A nanobody against an Oscillospiraceae heavy metal-binding domain

A tyrosine on a β-strand is the landmark of this site, offering a binder an aromatic ring, a hydroxyl and a stretch of backbone, with a helix close by. It belongs to the target, a heavy metal-binding domain-containing protein from Oscillospiraceae, of which the sequence here may be one domain. Every structure and every effect on binding described below comes from computation, with nothing measured by experiment.

Target: MLITTTDTLQGVEIKEYIGLVYGISQDVTGGIGKTGNKLMAKTMEPLKEALQAAGEEVGADAIIGLRVDFEKGFARGTGTAVKLK

Starting nanobody: QVQLQESGGGLVQAGGSLKLSCTASGLTPGLIVLGWFRQIARKKREFVASIDSFLGSINYLDSVKGRFIISRDDAKNTLYLQMNSLKPEDTAVYYCAASNYGTDNPERIRYSYWGQGTQVTVSS

Modelled complex:
């Protein structure tokens, strides 16, 4: 399932705006360096999986307008589930 | 790994009250939607109540509205179900469930984590 930060998808029309989806993953302790970049990727992968699960439950083809917020101990993602033509 | 453990089940007379608890351990700060389900013998598991900390919403099965109260204590990582005015039809195994995702259509959420269940028996 495509997940993007943009409000539109190049070359594809949106058929239906389904609604809000959101997910959460454990935020890892960030660092300045190679280890920090690997830990950030480990945070984003479970978050993407949670958002994909949310999108699948509502029958979405894509999730647009992704926002990611970090709070103490976890990361949260929100987006809009859509159907594509 | 998130683990959920229910407690507080038992035998109670019709009209009585019972309070279920569900304690979560592991990576629990990542749980957004918490819920209670029940399974009557040989039937599909049915939704009872949920609390969504992202939307700030609470939902109930129609037949339990006004009798059951879902609540949570974040400091203790504990979910509760206060069950009042119990009826024999409420006899079931009650399950605690949790999800790390949600939607603005809460009846469609699939829960990723489940407890082992606690028996509630309501005698007439």
């Amino acid at each position: 399932m495509l997940i993007t930060t943009t409000d539109t998808l190049q070359g594809v029309e949106i058929k239906e705006y389904i609604g809000l989806v959101y997910g959460i993953s454990q935020d890892v302790t960030g660092g300045i360096g190679k280890t920090g970049n690997k830990l950030m990727a480990k945070t984003m992968e479970p978050l993407k999986e949670a958002l994909q699960a949310a999108g699948e439950e509502v029958g979405a083809d894509a999730i647009i307008g992704l926002r990611v917020d970090f709070e103490k101990g976890f990361a949260r993602g929100t987006g809009t589930a859509v159907k594509l033509k | 790994q998130v683990q959920l453990q229910e407690s507080g089940g038992g035998l109670v007379q019709a009209g009585g009250s019972l309070k279920l608890s569900c304690t979560a351990s592991g990576l629990t700060p990542g749980l957004i939607v918490l819920g209670w389900f029940r399974q009557i013998a040989r039937k599909k598991r049915e939704f009872v109540a949920s609390i969504d900390s992202f939307l700030g919403s609470i939902n109930y099965l129609d037949s339990v509205k006004g009798r059951f109260i879902i609540s949570r204590d974040d400091a203790k990582n504990t979910l509760y179900l206060q069950m009042n005015s119990l009826k024999p039809e409420d006899t079931a195994v009650y399950y605690c469930a949790a999800s790390n995702y949600g939607t603005d259509n809460p009846e469609r959420i699939r829960y990723s984590y489940w407890g082992q269940g606690t028996q509630v028996t309501v005698s007439s």

Numbering is sequential along each chain and follows no antibody scheme. The landmark is target Tyr22. At the start, the nanobody surrounds it with Ile32 from CDR1 and Asp52, Phe54 and Leu55 from CDR2. In CDR3, Asn100, Gly102 and Asp104 make backbone hydrogen bonds with target Ile24, Tyr22 and Leu20 respectively, much like a strand joining a sheet, while Tyr101, Thr103 and Arg110 face the helix. Swaps are always in the nanobody, and each mutant is compared with the parent, the best design so far.

1. Y101F with G102R, both in CDR3, gives a far poorer predicted binder. In the parent, Tyr101 lies on target Ala50, Ala53 and Ala54 and hydrogen-bonds to Glu57, while Gly102 pairs with the backbone of Tyr22. The mutant has no reliable pose to inspect. Phenylalanine lacks the hydroxyl and arginine adds bulk where there was no side chain, so either could contribute. The parent stays.

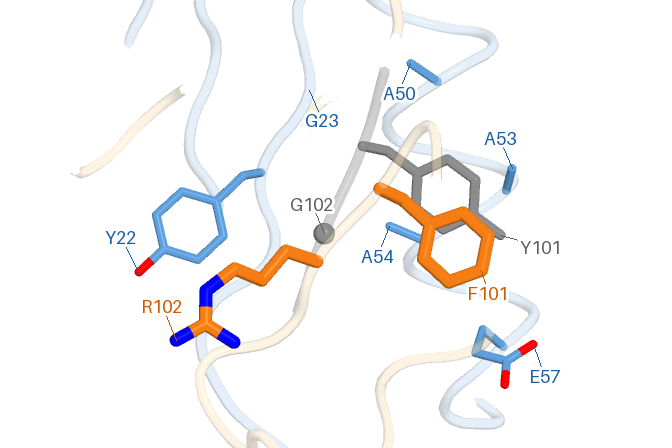
Y101F and G102R near target Tyr22, Ala50, Ala54 and Glu57, with old side chains gray, new ones orange and target residues blue. These views use one predicted model apiece and draw its polar contacts as dashes; the discussion ignores those that don't recur across predictions.

2. G30L and V33I, in CDR1, are favored by the calculation. Gly30 only grazes target Ile24, whereas Leu30 rests against Ile24, Ser25 and Phe74, and nanobody Pro29 now reaches Phe74 too. Ile33 merely brushes Tyr22, where valine had no lasting contact. Covering a largely hydrophobic patch is the likeliest source of the gain, although the swaps are not tested apart. Both enter the parent.

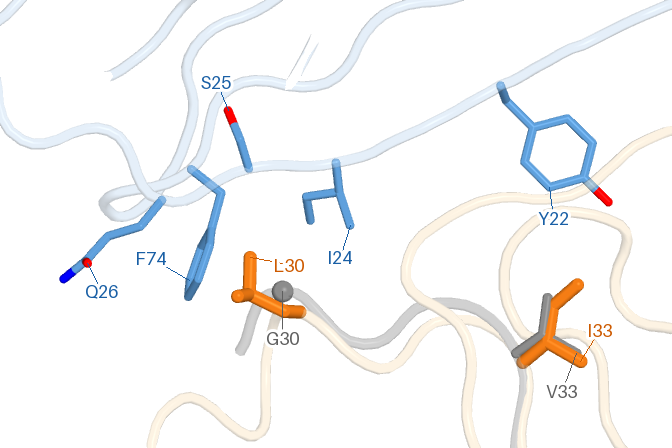
G30L and V33I beside target Tyr22, Ile24, Ser25 and Phe74.

3. With P29S in CDR1 and Y101G in CDR3, predicted binding is stronger. Ser29 keeps proline's contact with target Phe74. Gly101 gives up the tyrosine's packing on the helix and only skims Tyr22 and Gly23. Elsewhere, nanobody Arg108 gains contact with target Val58, Leu30 with Gln26 and Ile33 with Tyr22, while Leu27 leaves Gln26. Perhaps glycine lets the loop settle more comfortably, but the contacts do not clearly explain the gain. This mutant becomes the parent.

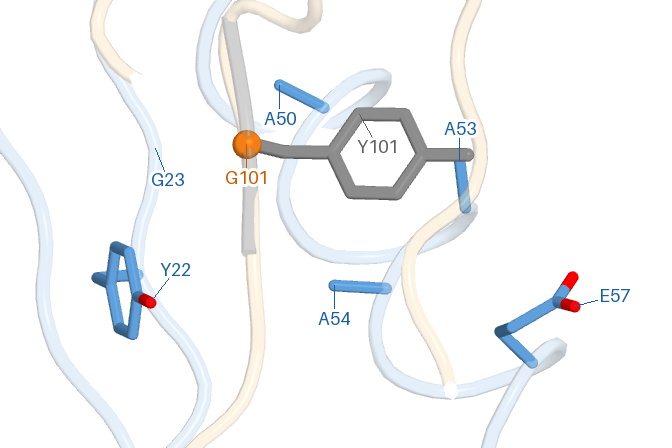
Y101G with target Tyr22, Gly23, Ala50, Ala53, Ala54 and Glu57.

4. L55W in CDR2 and G102W in CDR3 are strongly disfavored by the calculation. Both positions meet target Tyr22 in the parent, Leu55 by packing and Gly102 through its backbone. With tryptophan at each, the nanobody cannot be placed with confidence. Crowding around the tyrosine is a reasonable guess, and neither swap is kept.

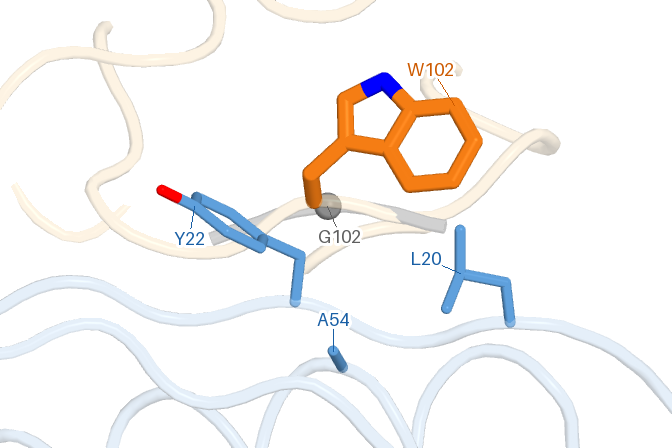
G102W near target Leu20, Tyr22 and Ala54.

5. Predicted binding is weaker for the CDR3 pair N100S and R110K. Ser100 keeps the backbone pairing with target Ile24 but loses asparagine's additional hydrogen bond to that backbone. Lys110 still touches Ala53, yet lacks arginine's salt bridges to Glu56 and Glu57. Lysine preserves the charge without the broad guanidinium group that can span neighboring carboxylates. Either loss may matter, and the parent stands.

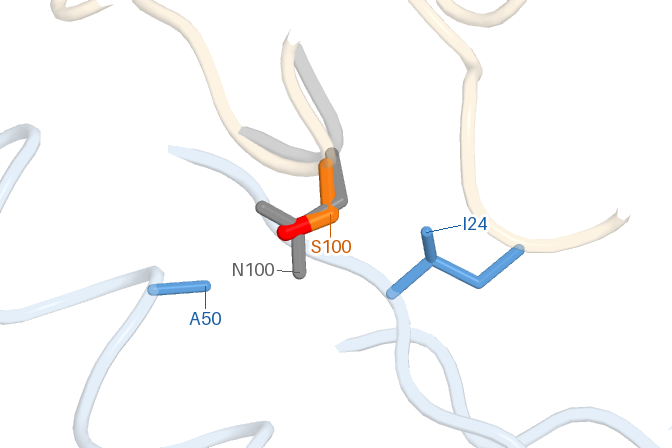
N100S beside target Ile24 and Ala50.

6. G102I and R108E, also in CDR3, make a much poorer predicted binder. The parent's Gly102 bonds to target Tyr22 and its Arg108 leans on Val58; the mutant yields no trustworthy complex. A branched side chain may not fit at 102, and a new negative charge could be unwelcome near the helix glutamates. Both are dropped.

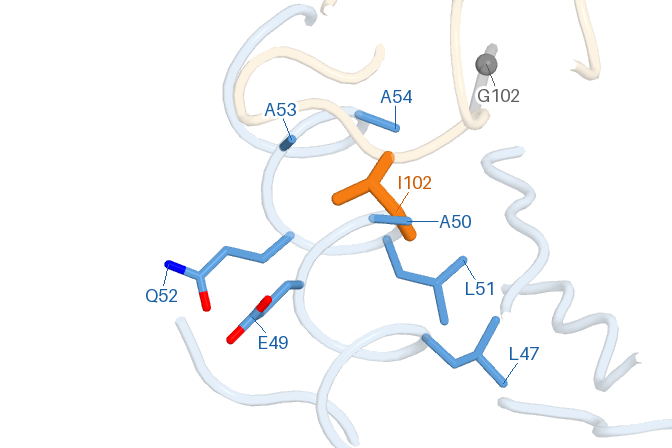
G102I, with the mutant laid onto the parent's pose, near target Ala50, Leu51, Ala53 and Ala54.

7. T28I and S29P in CDR1, together with D104Q in CDR3, give a better predicted binder. Neither threonine nor isoleucine at 28 holds a contact with the target, and the restored Pro29 sits on Phe74 as serine did. Gln104 still packs on target Leu20 and hydrogen-bonds to its backbone, but loses the backbone-to-backbone bond and the contact with Gly19. Nanobody Leu27 replaces Leu30 on Gln26, and Arg108 leaves Val58. These changes offer no clear reason for the gain, though proline might steady CDR1. All three swaps carry forward.

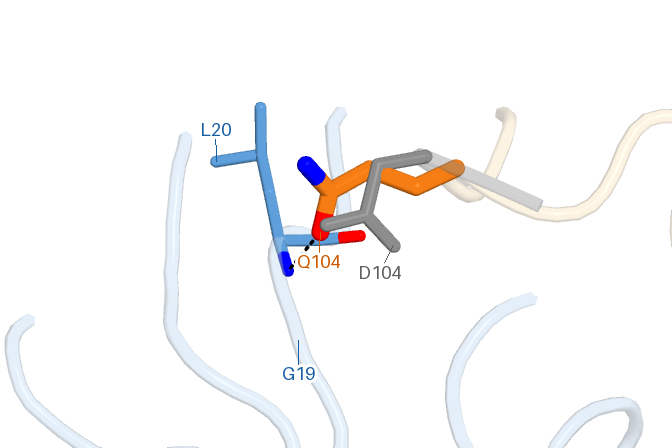
D104Q beside target Gly19 and Leu20.

8. L55M in CDR2 plus R110G in CDR3 makes predicted binding much weaker. Met55 lies against target Tyr22 just as leucine does. Gly110, however, hardly reaches Glu57, giving up both the packing on Ala53 and the salt bridges to Glu56 and Glu57. Nanobody Arg108 regains Val58, but the missing charge pairs probably outweigh that. The parent is retained.

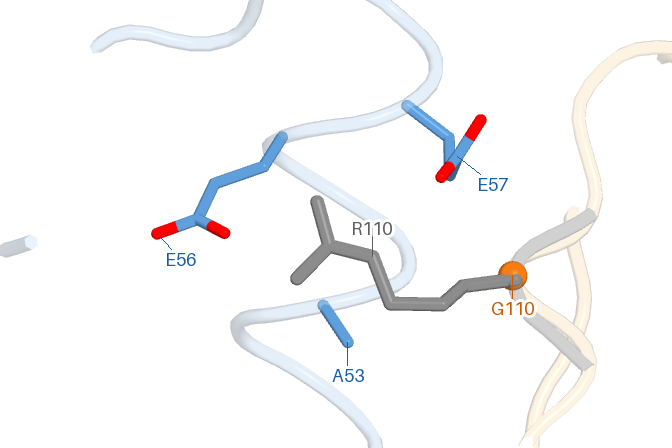
R110G opposite target Ala53, Glu56 and Glu57.

9. The calculation heavily disfavors L30I in CDR1 with G101R in CDR3. Ile30 keeps target Ser25 and Phe74 but loses Ile24. Arg101 covers Ala50, Ala53 and Ala54, which glycine leaves largely open, and forms a salt bridge with Glu57. Meanwhile nanobody Arg110 loses Ala53 and its own salt bridges, gaining only a backbone hydrogen bond with Glu57. The new arginine seems to displace the old one, so an attractive new contact can cost an existing one. Neither swap is adopted.

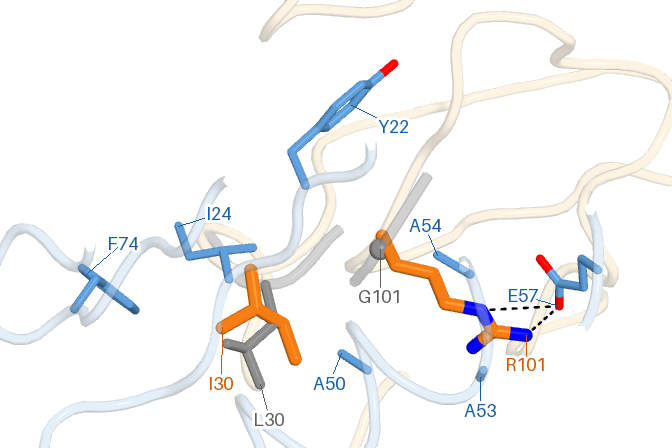
G101R and L30I with target Ile24, Ala50, Ala53, Ala54, Glu57 and Phe74.

10. For N100P with G102I, in CDR3, predicted binding is far weaker. Asn100 and Gly102 pair with the backbones of target Ile24 and Tyr22 in the parent, but no dependable pose emerges for the mutant. Proline has no amide hydrogen to donate and isoleucine adds bulk, so both could disrupt the pairing. The parent remains.

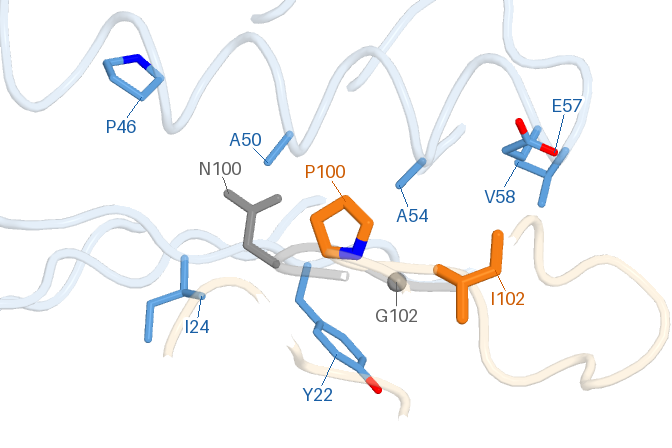
N100P and G102I near target Tyr22, Ile24, Ala50 and Ala54.

11. I33V in CDR1 and Q104D in CDR3 leave predicted binding essentially unchanged. Both restore starting residues. Val33 grazes target Tyr22 as isoleucine does, and Asp104 recovers the contact with Gly19 and the backbone pairing with Leu20. Unless the effects cancel, neither choice matters much, which points toward Leu30 in mutant 2 and the CDR1 swaps in mutant 7 as the sources of those gains. The parent keeps Ile33 and Gln104.

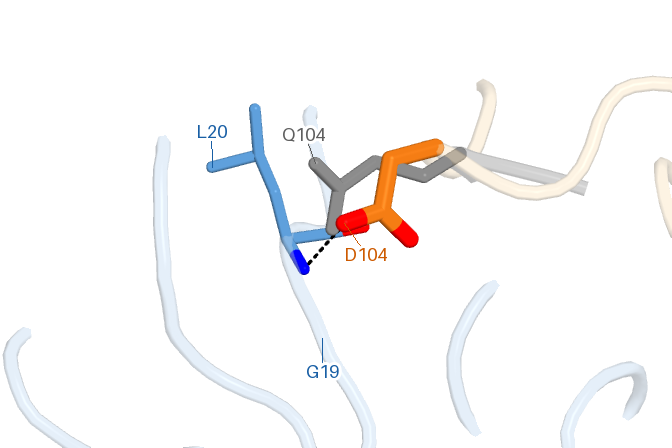
Q104D beside target Gly19 and Leu20.

12. L30I in CDR1 with T103V in CDR3 is a poorer predicted binder. This time Ile30 matches leucine's contacts, and Val103 keeps threonine's backbone hydrogen bond with target Tyr22 and its packing on Ala54 and Val58. The loss appears next door, where nanobody Gln104 lets go of Leu20, even as Arg108 gains Val58. Removing the threonine hydroxyl may shift the loop, though L30I cannot be excluded. Both swaps are set aside.

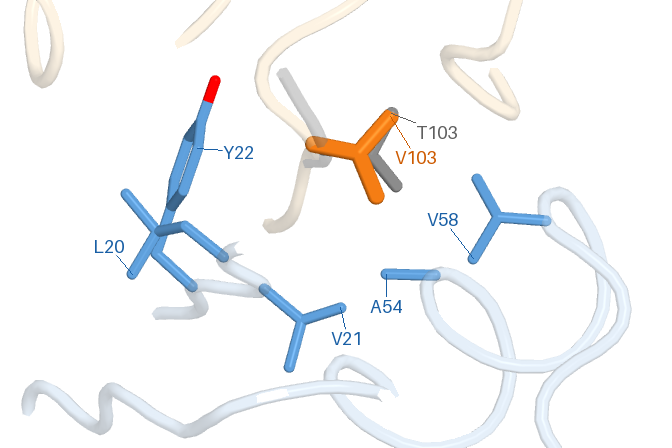
T103V among target Leu20, Val21, Tyr22, Ala54 and Val58.

13. Combining P29L in CDR1 with G102F and R108K in CDR3 is sharply disfavored by the calculation. In the parent these positions meet target Phe74, Tyr22 and Glu57 respectively. The mutant's placement is too uncertain to say what survives. A ring at 102 is the chief suspect, given the earlier mutants there, and the parent is unchanged.

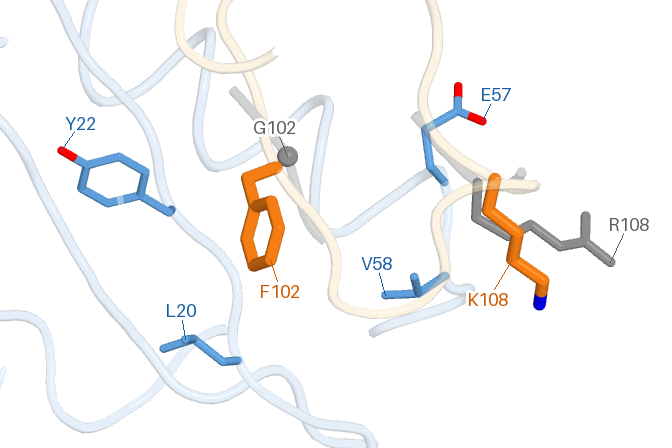
G102F and R108K near target Leu20, Tyr22, Glu57 and Val58.

14. D52V in CDR2 with G102F in CDR3 produces a far poorer predicted binder. Asp52 packs on target Tyr22 and hydrogen-bonds to it, a bond that a valine side chain cannot make. Again no credible pose is found. Because Gly102 also changes, the value of Asp52 remains unknown. Neither swap goes forward.

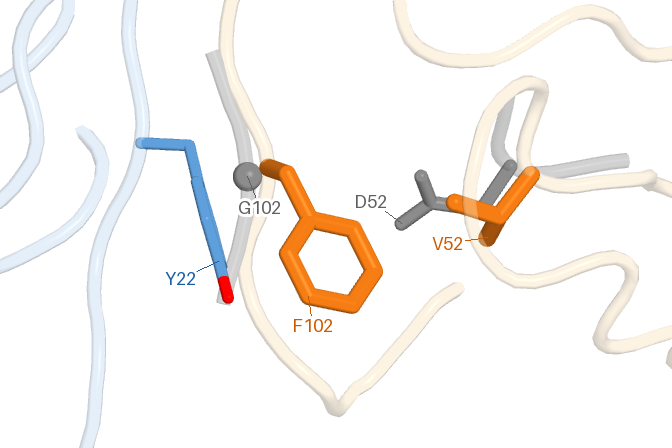
G102F and D52V around target Tyr22.

15. Predicted binding becomes much weaker with R108N and R110N in CDR3. Asn108 keeps arginine's contact with target Glu57, adds a hydrogen bond to its backbone and reaches Val58. Asn110 touches Glu57 but loses Ala53 and the salt bridges. Short neutral amides appear to be poor substitutes for positive charge beside this acidic stretch of helix. The parent keeps both arginines.

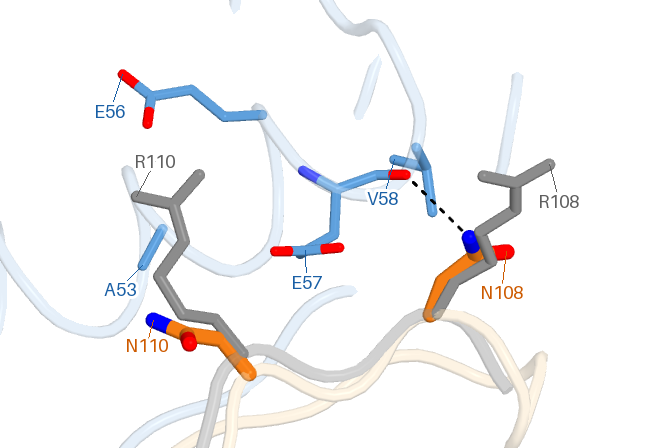
R110N and R108N facing target Ala53, Glu56, Glu57 and Val58.

16. G102H, T103P and R110K, all in CDR3, are strongly disfavored by the calculation. In the parent, Gly102 and Thr103 hydrogen-bond through their backbones with target Tyr22, and Arg110 pairs with Glu56 and Glu57. No convincing complex is obtained for the mutant. Added bulk, a constrained backbone and the loss of guanidinium could each contribute, and all three swaps are discarded.

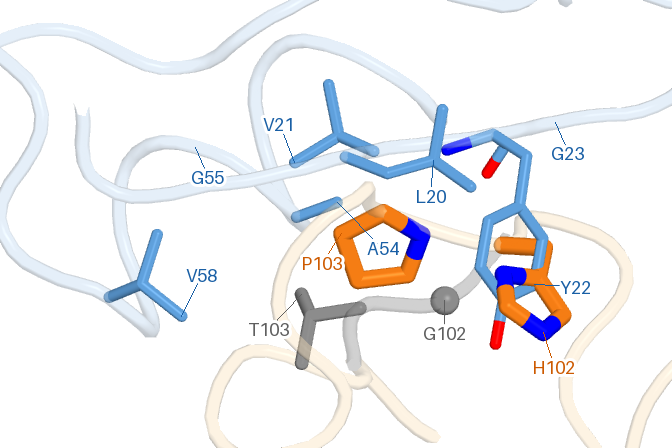
T103P and G102H, with the mutant laid onto the parent's pose, near target Val21, Tyr22, Ala54 and Val58.

17. L27Y and L30Q in CDR1, with R110Y in CDR3, give weaker predicted binding. Tyr27 takes over leucine's contact with target Gln26. Polar Gln30 withdraws from Ser25 and Phe74 and only brushes Ile24 and Gln26. Tyr110 preserves the packing on Ala53 and Glu57 but cannot form salt bridges. The cost plausibly comes from 30, 110 or both, and the parent stays.

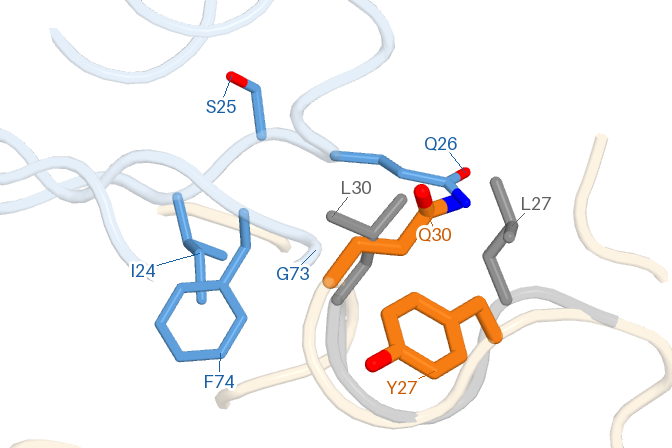
L30Q and L27Y beside target Ile24, Ser25, Gln26 and Phe74.

18. L27V in CDR1 and F54L in CDR2 make a much poorer predicted binder. Nanobody Val27 contacts target Val28 in place of Gln26, and Leu54 keeps Tyr22 but no longer reaches Thr78. CDR1 also rearranges: Pro29 leaves target Phe74 and Leu30 leaves Ser25, while Leu30 gains a backbone hydrogen bond with Gln26 and Ile32 meets Gly23. The smaller side chains may seat these loops less well. Neither is kept.

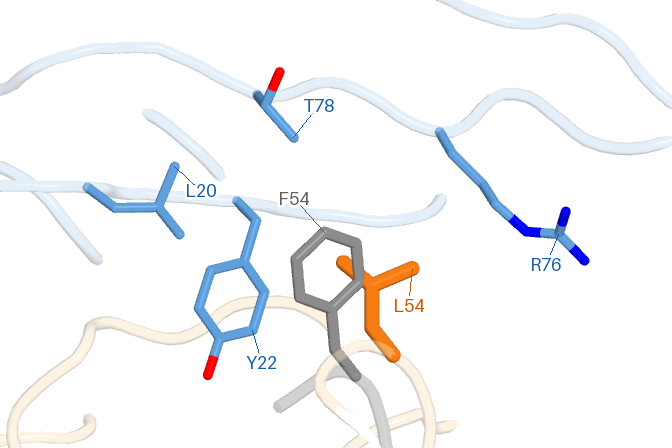
F54L near target Leu20, Tyr22, Arg76 and Thr78.

The best design overall is mutant 7, which differs from the start by T28I, G30L, V33I, Y101G and D104Q. It is a far better predicted binder than the starting nanobody, although its modelled interface carries only moderate confidence.

Final nanobody: QVQLQESGGGLVQAGGSLKLSCTASGLIPLLIILGWFRQIARKKREFVASIDSFLGSINYLDSVKGRFIISRDDAKNTLYLQMNSLKPEDTAVYYCAASNGGTQNPERIRYSYWGQGTQVTVSS

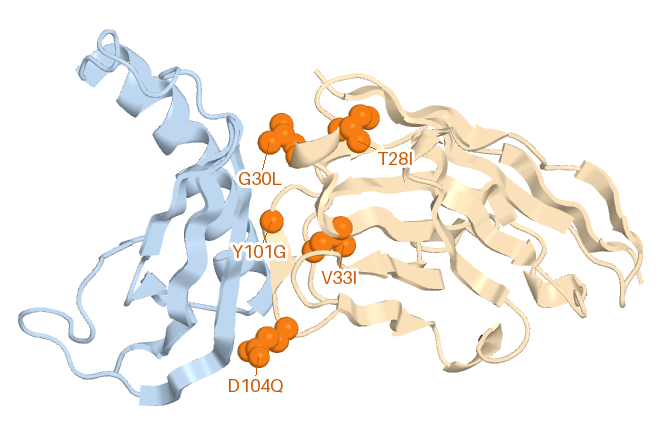
The whole final complex, with the target pale blue, the nanobody pale orange and side chains that differ from the start as orange spheres.

The predictions favor a binder whose CDR3 runs along the target backbone from Leu20 to Ile24, with asparagine at 100, glycine at 101 and 102, threonine at 103, and glutamine or aspartate at 104. Gly102 looks especially hard to replace: every mutant with a larger residue there lacks a reliable pose, though each carries other swaps too. On the helix, the calculation prefers arginine at 110, where it can pair with target Glu56 and Glu57; lysine, glycine, asparagine and tyrosine appear there only in poorer predicted binders.

In CDR1, the predictions favor hydrophobic cover for target Ile24 and Phe74, supplied by Leu30 with Pro29 beside it, while Leu27 rests on Gln26. Nanobody Ile32, Asp52, Phe54 and Leu55 enclose target Tyr22, although their individual contributions are untested. The changes to avoid, by these predictions, are bulk at 102, proline in the strand-pairing segment, a polar residue at 30, and a competing arginine at 101 or any other swap that costs Arg110 its salt bridges.